# Mutating a nanobody against a DUF7662 domain

The nanobody covered a largely helical surface of a DUF7662 domain-containing protein from Eubacteriales, together with a neighbouring strand and loops. All structures and binding effects described here were computed rather than measured.

Target sequence: MGMPKGDKYIGLTRFLEKSNEDKLTLSFAQIESLIGDSLPLSAKVHRAFWSNTKTHSVAYGWMNANYRTIDVDLGNELITFKKS

Starting nanobody: QVKLEESGGGSVQAGGSLRLSCAASGHISSVALMGWFRQVPGKEREGVARIILGDDYIWYADSVRDRFTISQDNAKNTVYLQMNSLKLEDTAIYYCTLVQLGGPGAVLGSQVWGQGTQVTVSS

This is the structural model for those sequences.
Amino acid sequence: MGMPKGDKYIGLTRFLEKSNEDKLTLSFAQIESLIGDSLPLSAKVHRAFWSNTKTHSVAYGWMNANYRTIDVDLGNELITFKKS
Amino acid sequence: QVKLEESGGGSVQAGGSLRLSCAASGHISSVALMGWFRQVPGKEREGVARIILGDDYIWYADSVRDRFTISQDNAKNTVYLQMNSLKLEDTAIYYCTLVQLGGPGAVLGSQVWGQGTQVTVSS
């Protein structure tokens, strides 16, 4: 039925884990491609969607890779991640 | 600078098979994901299958999980999508994409798409 929590987002997790960068920036479209699905409207209009809590399942993607969001640019549709 | 060359699309009767190829040329970083998305006109593009190059991560959409197989030829930076037991609802334009970091020391992700290949399944 549904996937285990965070399983859908493993592509984002693995991509970040293999990164050699302390910080990196991905667009919404790139994140959608890594997760294989559209981001919900709330991701595109609310900064809180990108908070470093697991209130939204996509957060498992970056937090399980030991990254956190440090910049949310809704206007340019960019998220900057920093290694924890 | 990275280009994707797709091939293998076409028309097939329901129950048939097709194999799609996507070859990446240019600089491919050590961190790269390649995958297939599909789009029916008037609908959003949806993920079909994806793989991280040189890694054991593979993901499939539930609608294709037991019918499609993604694989890679790591030496050629090429991914394949074997599509078996095709159904009418698999009719779509299939797009290959590559997501990577922009090279050594780059902090910005990059993404390219293929031009798409039509898959048409008829009864």
């Amino acid at each position: 039925m549904g996937m285990p929590k965070g399983d859908k987002y493993i592509g984002l997790t693995r991509f970040l884990e293999k990164s050699n960068e302390d910080k990196l920036t991905l667009s919404f479209a790139q994140i959608e491609s890594l997760i294989g699905d559209s981001l919900p409207l709330s991701a595109k209009v609310h900064r809180a969607f990108w908070s470093n809590t697991k209130t939204h399942s996509v957060a498992y993607g970056w937090m399980n890779a030991n990254y956190r969001t440090i910049d949310v640019d809704l206007g340019n549709e960019l998220i900057t991640f920093k290694k924890s | 600078q990275v280009k994707l060359e797709e091939s293998g699309g076409g028309s097939v009767q329901a129950g048939g098979s097709l194999r799609l190829s996507c070859a990446a040329s240019g600089h491919i970083s050590s961190v790269a994901l390649m995958g297939w998305f599909r789009q029916v006109p008037g609908k959003e593009r949806e993920g079909v299958a994806r793989i991280i190059l040189g890694d054991d991560y593979i993901w499939y959409a539930d609608s294709v999980r037991d019918r499609f197989t993604i694989s890679q030829d790591n030496a050629k930076n090429t991914v394949y999508l074997q599509m078996n037991s095709l159904k009418l609802e698999d009719t779509a334009i299939y797009y290959c994409t590559l997501v990577q970091l922009g090279g050594p020391g780059a902090v910005l992700g990059s993404q390219v798409w293929g031009q798409g290949t039509q898959v048409t399944v008829s009864s």

Numbering runs sequentially along each chain, without an antibody scheme. The nanobody's CDR1 and CDR2 loops met the target helices carrying Arg14, Phe15 and Leu34, while CDR3 paired with the target strand at Thr25. Each design was made from, and compared with, the baseline: the best nanobody so far. All mutations were in the nanobody.

## 1. Tyr57 to Phe

Tyr57, in CDR2, lay against target Ile10, Gly11 and Arg14. Mutating it to Phe was predicted to boost binding, and this design became the baseline. The ring kept the same partners, and nanobody Arg50 gained contact with target Gly36. The hydroxyl appeared dispensable on this partly nonpolar patch.

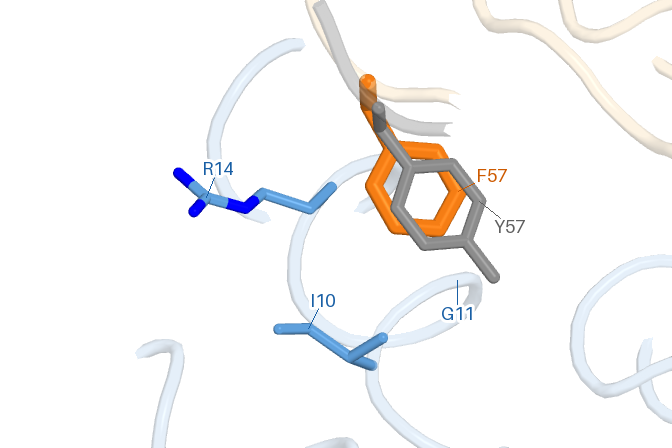
Tyr57 to Phe beside target Ile10, Gly11 and Arg14, with the old side chain gray, the new one orange and target residues blue. Here and below, any dashes link polar atoms that lie close in one sampled model; the text goes by what most predictions agree on, which may be fewer bonds.

## 2. Leu33 to Phe, Phe57 to Tyr, Gly109 to Ala

Leu33, in CDR1, touched target Leu34, and Phe57 covered the Gly11 patch. Gly109, in CDR3, hydrogen-bonded through its backbone to target Thr25 and Gln30. The combination ranked lower. Tyr57 and Ala109 preserved their contacts, while Phe33 spread onto target Phe15 and Ser33. Its ring may have crowded nanobody Val99, which lost target Leu34.

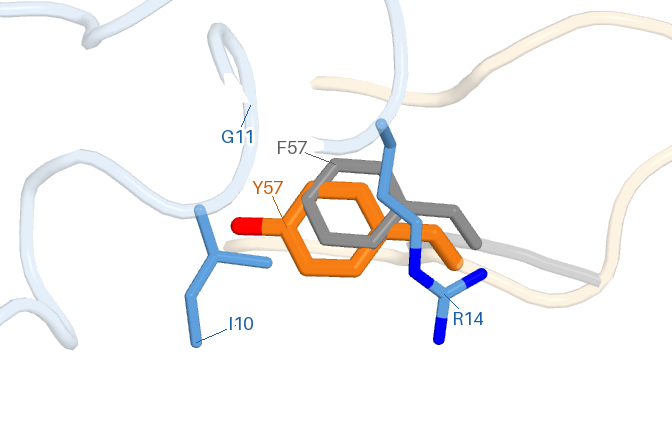
Phe57 to Tyr beside target Ile10, Gly11 and Arg14.

## 3. Ile52 to Arg, Phe57 to Tyr, Leu101 to Met

Ile52 rested on target Arg14 and Lys18, near Phe57, and Leu101 on target Phe15, Ser19 and Leu24. This design underperformed badly in silico, with no reliable binding geometry. Arginine may have been repelled by its positive neighbours, although no mutation was isolated.

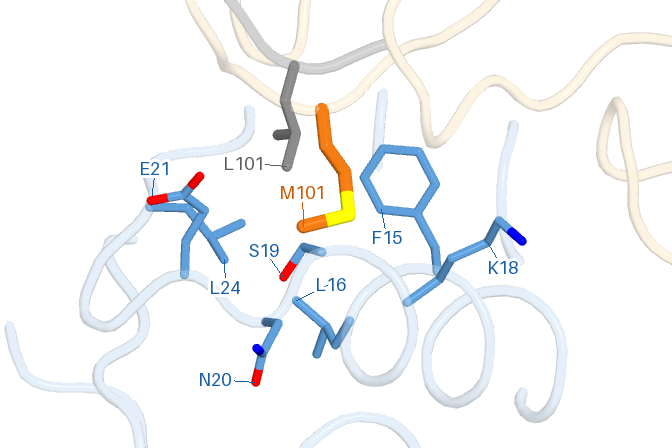
Leu101 to Met, overlaid on the earlier pose, near target Phe15, Ser19 and Leu24.

## 4. Gln111 to Phe

Gln111, in CDR3, contacted target Gln30 and hydrogen-bonded to target Ser33. Phenylalanine was predicted to diminish binding. It touched both residues and target Ala29 but could not form that bond, and nanobody Gly109 lost its pairing with target Thr25. A bulky nonpolar ring probably suited this polar site poorly.

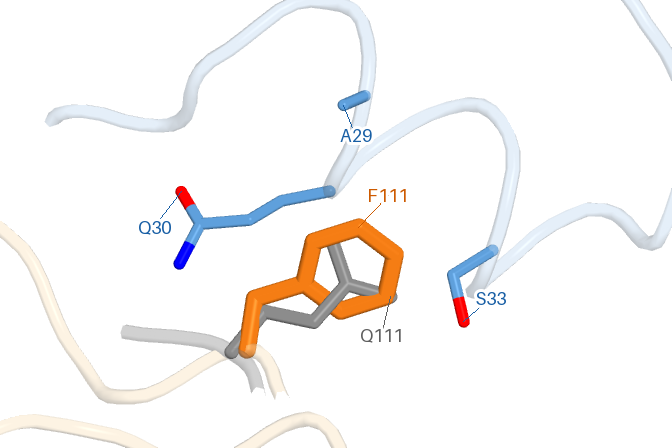
Gln111 to Phe beside target Ala29, Gln30 and Ser33.

## 5. Ile52 to Leu, Val107 to Gly, Leu108 to Val

Ile52 sat against target Arg14 and Lys18. Val107 touched target Glu21 and Leu24 and paired with the backbone of target Thr25, which Leu108 also contacted. The design outperformed the baseline in silico and replaced it. Leu52 kept its partners, Gly107 retained only the backbone pairing, and Val108 merely grazed Thr25. These reduced contacts did not explain the gain.

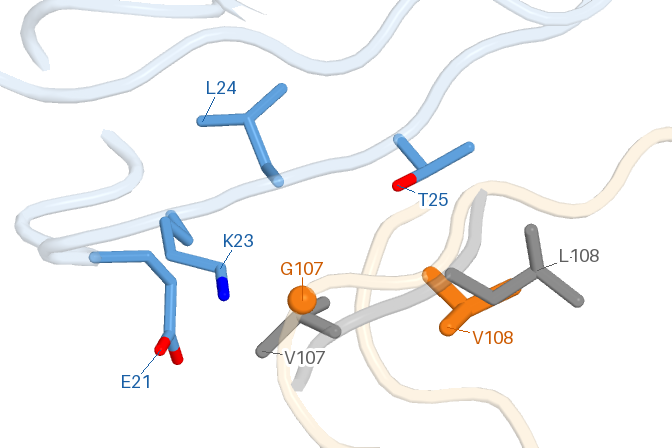
Val107 to Gly and Leu108 to Val along target Glu21, Lys23, Leu24 and Thr25.

## 6. Ser30 to Arg, Gly109 to Ile

Ser30 only brushed target Lys18, while Gly109 bonded to target Thr25 and Gln30. The pair ranked lower, even though Arg30 formed a salt bridge with target Glu21. Ile109 lost Thr25 and pressed against target Phe15, Leu26 and Gln30. It may have displaced nanobody Val99, Leu101 and Gln111, which all lost contacts there.

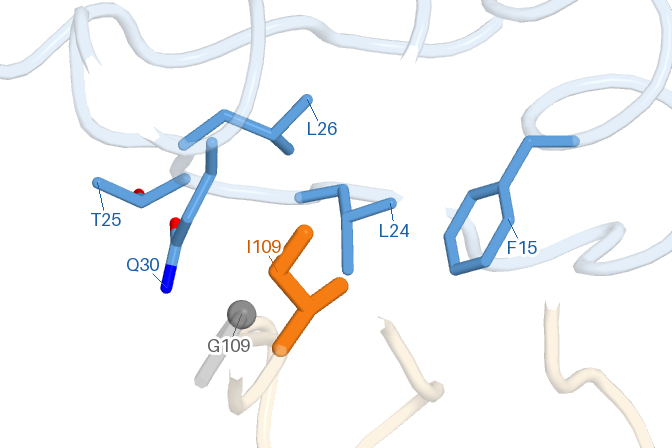
Gly109 to Ile among target Phe15, Thr25, Leu26 and Gln30.

## 7. Leu33 to Val, Gly109 to Tyr

Leu33 leaned on target Leu34, and Gly109 lay close to the target strand. Together, the mutations were predicted to diminish binding sharply, and no dependable complex emerged. Tyrosine may have been too large for the glycine's space, or valine too short to reach Leu34.

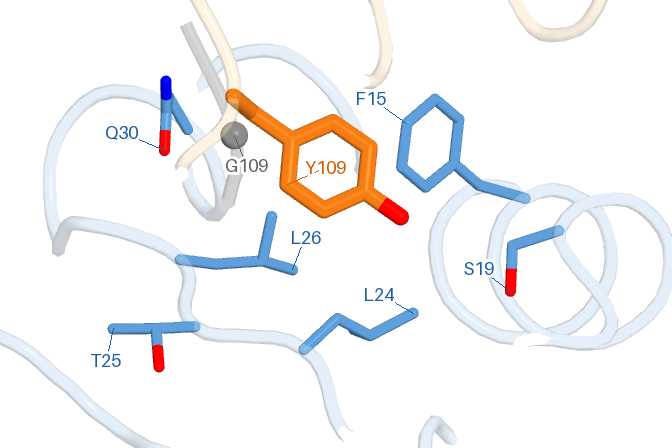
Gly109 to Tyr near target Phe15, Thr25, Leu26 and Gln30.

## 8. Leu52 to Ile, Gly54 to Leu, Val99 to Gln

Leu52 contacted target Arg14 and Lys18, Gly54 skimmed that lysine, and Val99 nestled against target Phe15, Gln30 and Leu34. The design ranked far lower and could not be placed with confidence. Isoleucine had already been accommodated at 52, so likelier causes were a polar amide in a hydrophobic site or added bulk at 54.

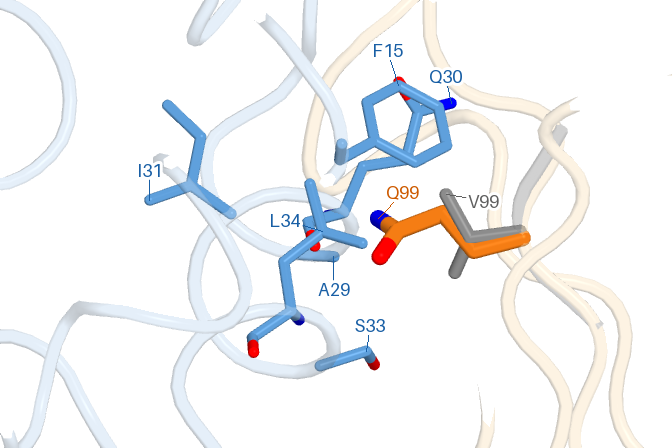
Val99 to Gln, overlaid on the earlier pose, near target Phe15, Gln30 and Leu34.

## 9. Asp55 to Gln, Gly107 to Trp, Gly109 to Tyr

Asp55 formed a salt bridge with target Arg14, and both glycines paired with target Thr25. This combination greatly underperformed in silico, leaving its binding mode uncertain. Either the lost charge or the large rings along the strand could have been responsible.

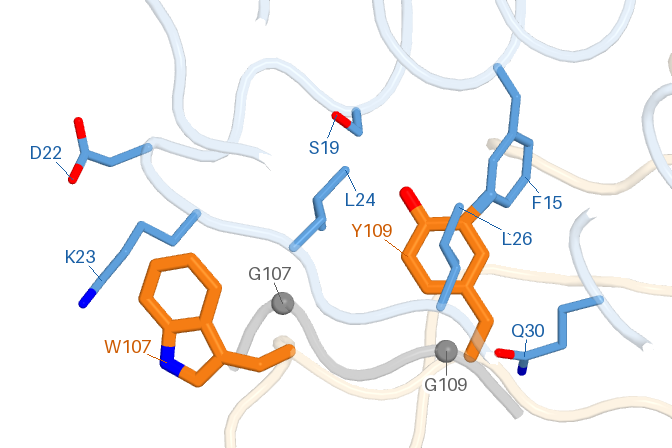
Gly107 to Trp and Gly109 to Tyr near target Phe15, Leu24, Leu26 and Gln30.

## 10. Gly107 to Lys

Gly107 held target Thr25 through its backbone alone. With lysine, the design ranked about level, and the baseline was kept. Lys107 preserved the pairing, touched target Leu24 and formed a salt bridge with target Glu21. Exposed charge pairs often gain little over their interactions with water, which may have applied here.

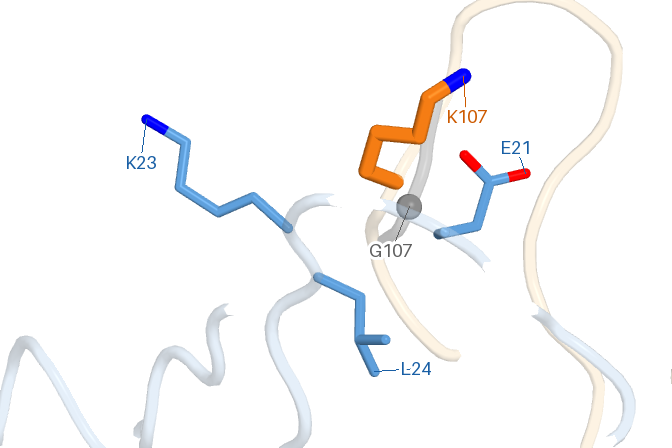
Gly107 to Lys beside target Glu21, Lys23 and Leu24.

## 11. Ser110 to Gly

Ser110 made only marginal contact with target Gln30. Removing its side chain was predicted to diminish binding. Gly110 remained just as peripheral, so the contacts offered no explanation; glycine may have made CDR3 too flexible.

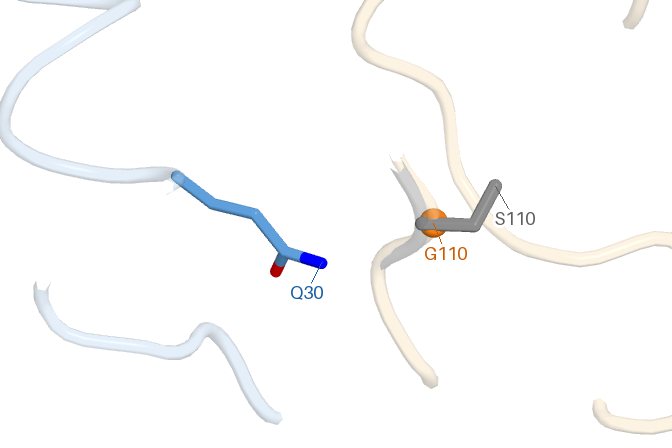
Ser110 to Gly near target Gln30.

## 12. Phe57 to Tyr

Phe57 still covered target Ile10, Gly11 and Arg14. Restoring tyrosine left predicted binding essentially unchanged, and Phe57 stayed. Tyr57 added a hydrogen bond to the Gly11 backbone without evident benefit, suggesting that the ring mattered most and that phenylalanine's earlier advantage depended on context.

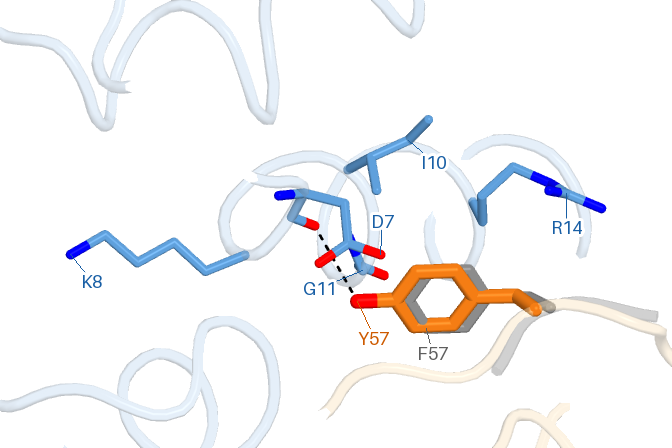
Phe57 to Tyr near target Lys8, Ile10, Gly11 and Arg14.

## 13. Gly109 to Thr, Ser110 to Pro

Gly109 bonded to target Thr25 and Gln30, while Ser110 scarcely reached the latter. The double mutant ranked far lower. Thr109 made neither bond, Pro110 stayed marginal, and nanobody Val99 left target Phe15. A branched residue followed by rigid proline probably reshaped the loop.

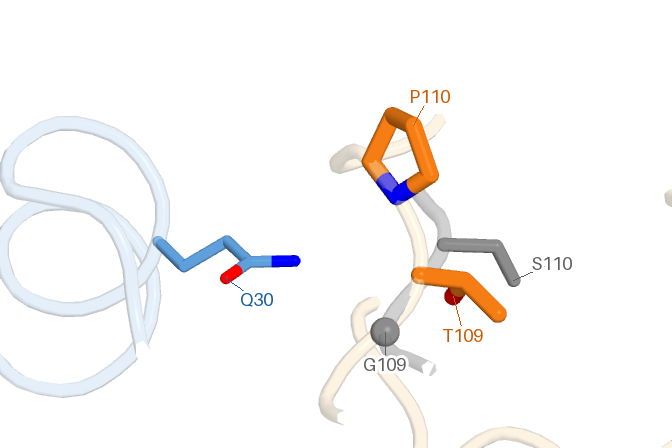
Gly109 to Thr and Ser110 to Pro near target Gln30, with the old nanobody overlaid on the new pose.

## 14. Asp55 to Trp

Asp55, in CDR2, paired its negative charge with target Arg14. Tryptophan alone was predicted to diminish binding severely, and no credible pose was found. Losing the salt bridge, adding a large ring, or both probably disrupted the fit.

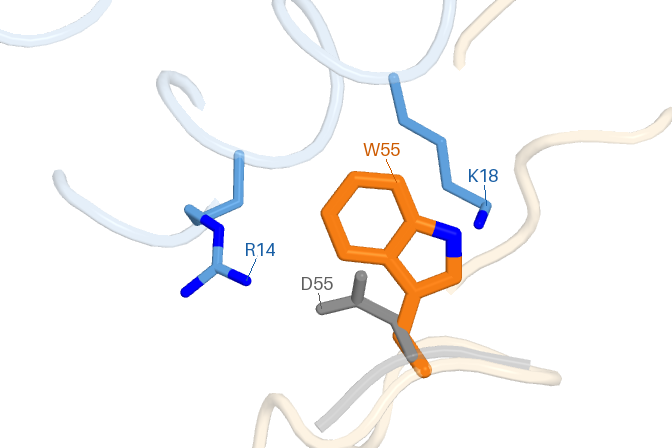
Asp55 to Trp, overlaid on the earlier pose, beside target Arg14 and Lys18.

## 15. Val31 to Tyr, Asp56 to Trp, Gln111 to His

Val31 touched target Phe15, Lys18 and Ser19, Asp56 formed a salt bridge with target Arg14, and Gln111 met target Gln30 and Ser33. The design underperformed by a wide margin in silico. Tyr31 and His111 kept their partners, including the Ser33 hydrogen bond, whereas Trp56 found no stable contact. Added bulk or lost charge may have contributed.

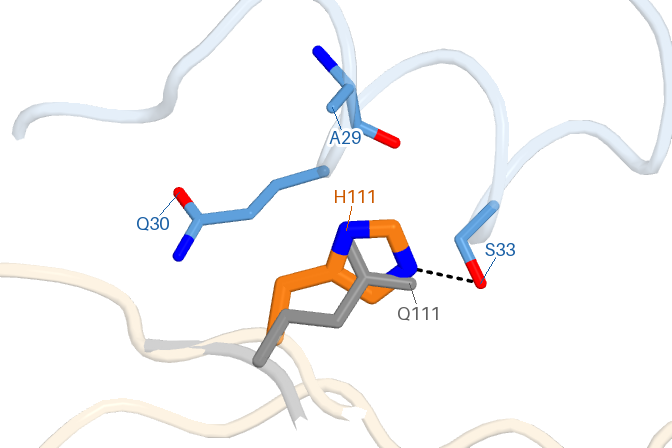
Gln111 to His beside target Ala29, Gln30 and Ser33.

## 16. Asp56 to Glu

Asp56 shared target Arg14 with Asp55. The longer glutamate performed comparably in silico and was not adopted. Glu56 kept the charge but made no lasting target contact, implying that this salt bridge was expendable.

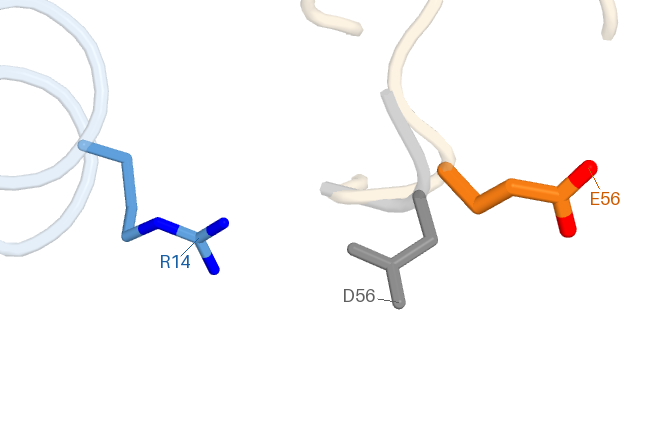
Asp56 to Glu near target Arg14.

## 17. Leu33 to Arg, Arg50 to Val, Gln100 to Trp

Leu33 contacted target Leu34, and Gln100 grazed target Phe15. Arg50 lay along target Leu34, Ile35 and Gly36, hydrogen-bonding to the Leu34 backbone. The design ranked much the same, leaving the baseline in place. Val50 nearly lost contact and Trp100 remained peripheral, but Arg33 now bonded to that backbone. One arginine apparently stood in for the other.

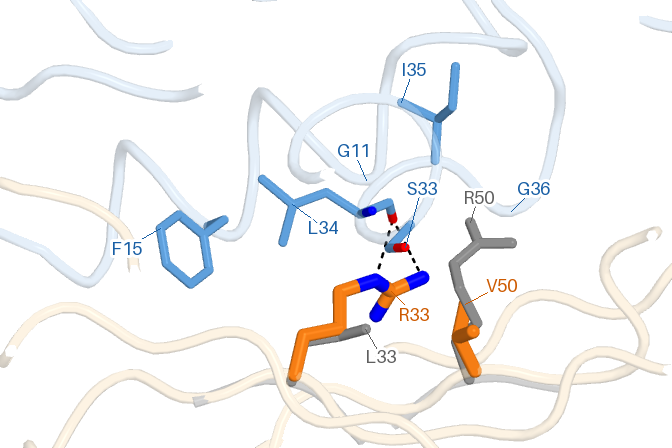
Leu33 to Arg and Arg50 to Val near target Ser33, Leu34, Ile35 and Gly36.

## 18. Leu33 to Met, Gly109 to Ala

Leu33 rested on target Leu34, while Gly109 bonded to target Thr25 and Gln30. These mutations were predicted to boost binding and were retained. Met33 kept Leu34 and reached target Gly11; Ala109 kept only the Gln30 bond. Since Ala109 also appeared in the lower-ranked design 2, flexible methionine may have made the difference, though neither mutation was tested alone.

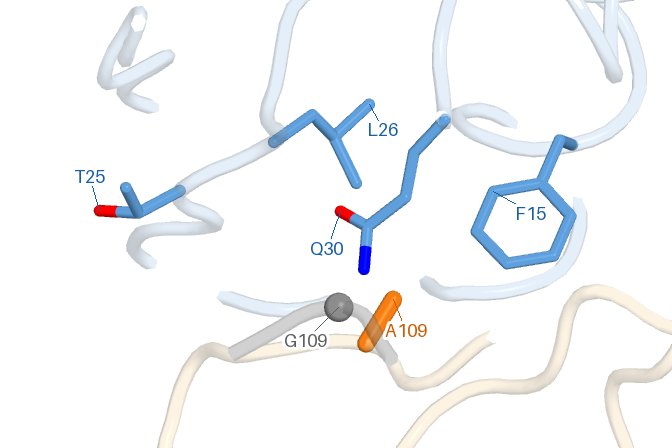
Gly109 to Ala near target Phe15, Thr25, Leu26 and Gln30.

## What the predictions favoured

Design 18 was the best overall and ranked far higher than the starting nanobody. It carried Met33, Leu52, Phe57, Gly107, Val108 and Ala109, and its interface was predicted with confidence.

Final nanobody: QVKLEESGGGSVQAGGSLRLSCAASGHISSVAMMGWFRQVPGKEREGVARILLGDDFIWYADSVRDRFTISQDNAKNTVYLQMNSLKLEDTAIYYCTLVQLGGPGAGVASQVWGQGTQVTVSS

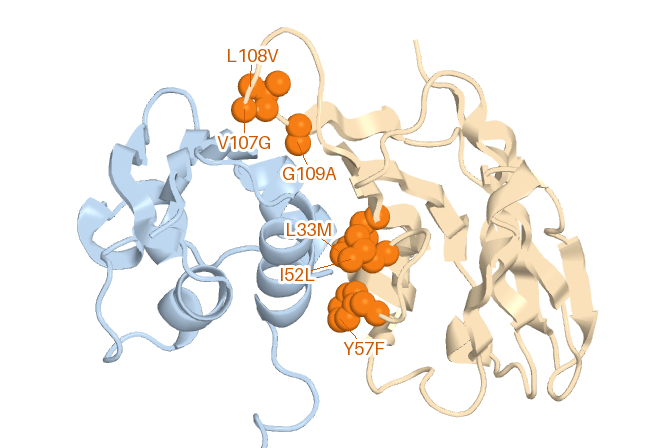
The final complex, with the target pale blue, the nanobody pale orange and side chains differing from the start as orange spheres.

The predictions favoured moderately sized nonpolar side chains at nanobody positions 31, 33 and 99, covering target Phe15 and Leu34, with Leu101 against target Leu24. Around target Arg14, they favoured aspartate at 55, an aliphatic residue at 52 and an aromatic ring at 57. An arginine bonded to the Leu34 backbone from position 50, or alternatively 33. CDR3 fared best with backbone pairing to target Thr25 at 107, glycine or alanine at 109, serine at 110 and glutamine at 111.

The clearest mutations to avoid were tryptophan at 55, glycine at 110 and phenylalanine at 111, each unfavourable alone. Every design with a residue larger than alanine at 109 also ranked lower, although all carried other mutations, and new salt bridges to target Glu21 brought no net predicted gain.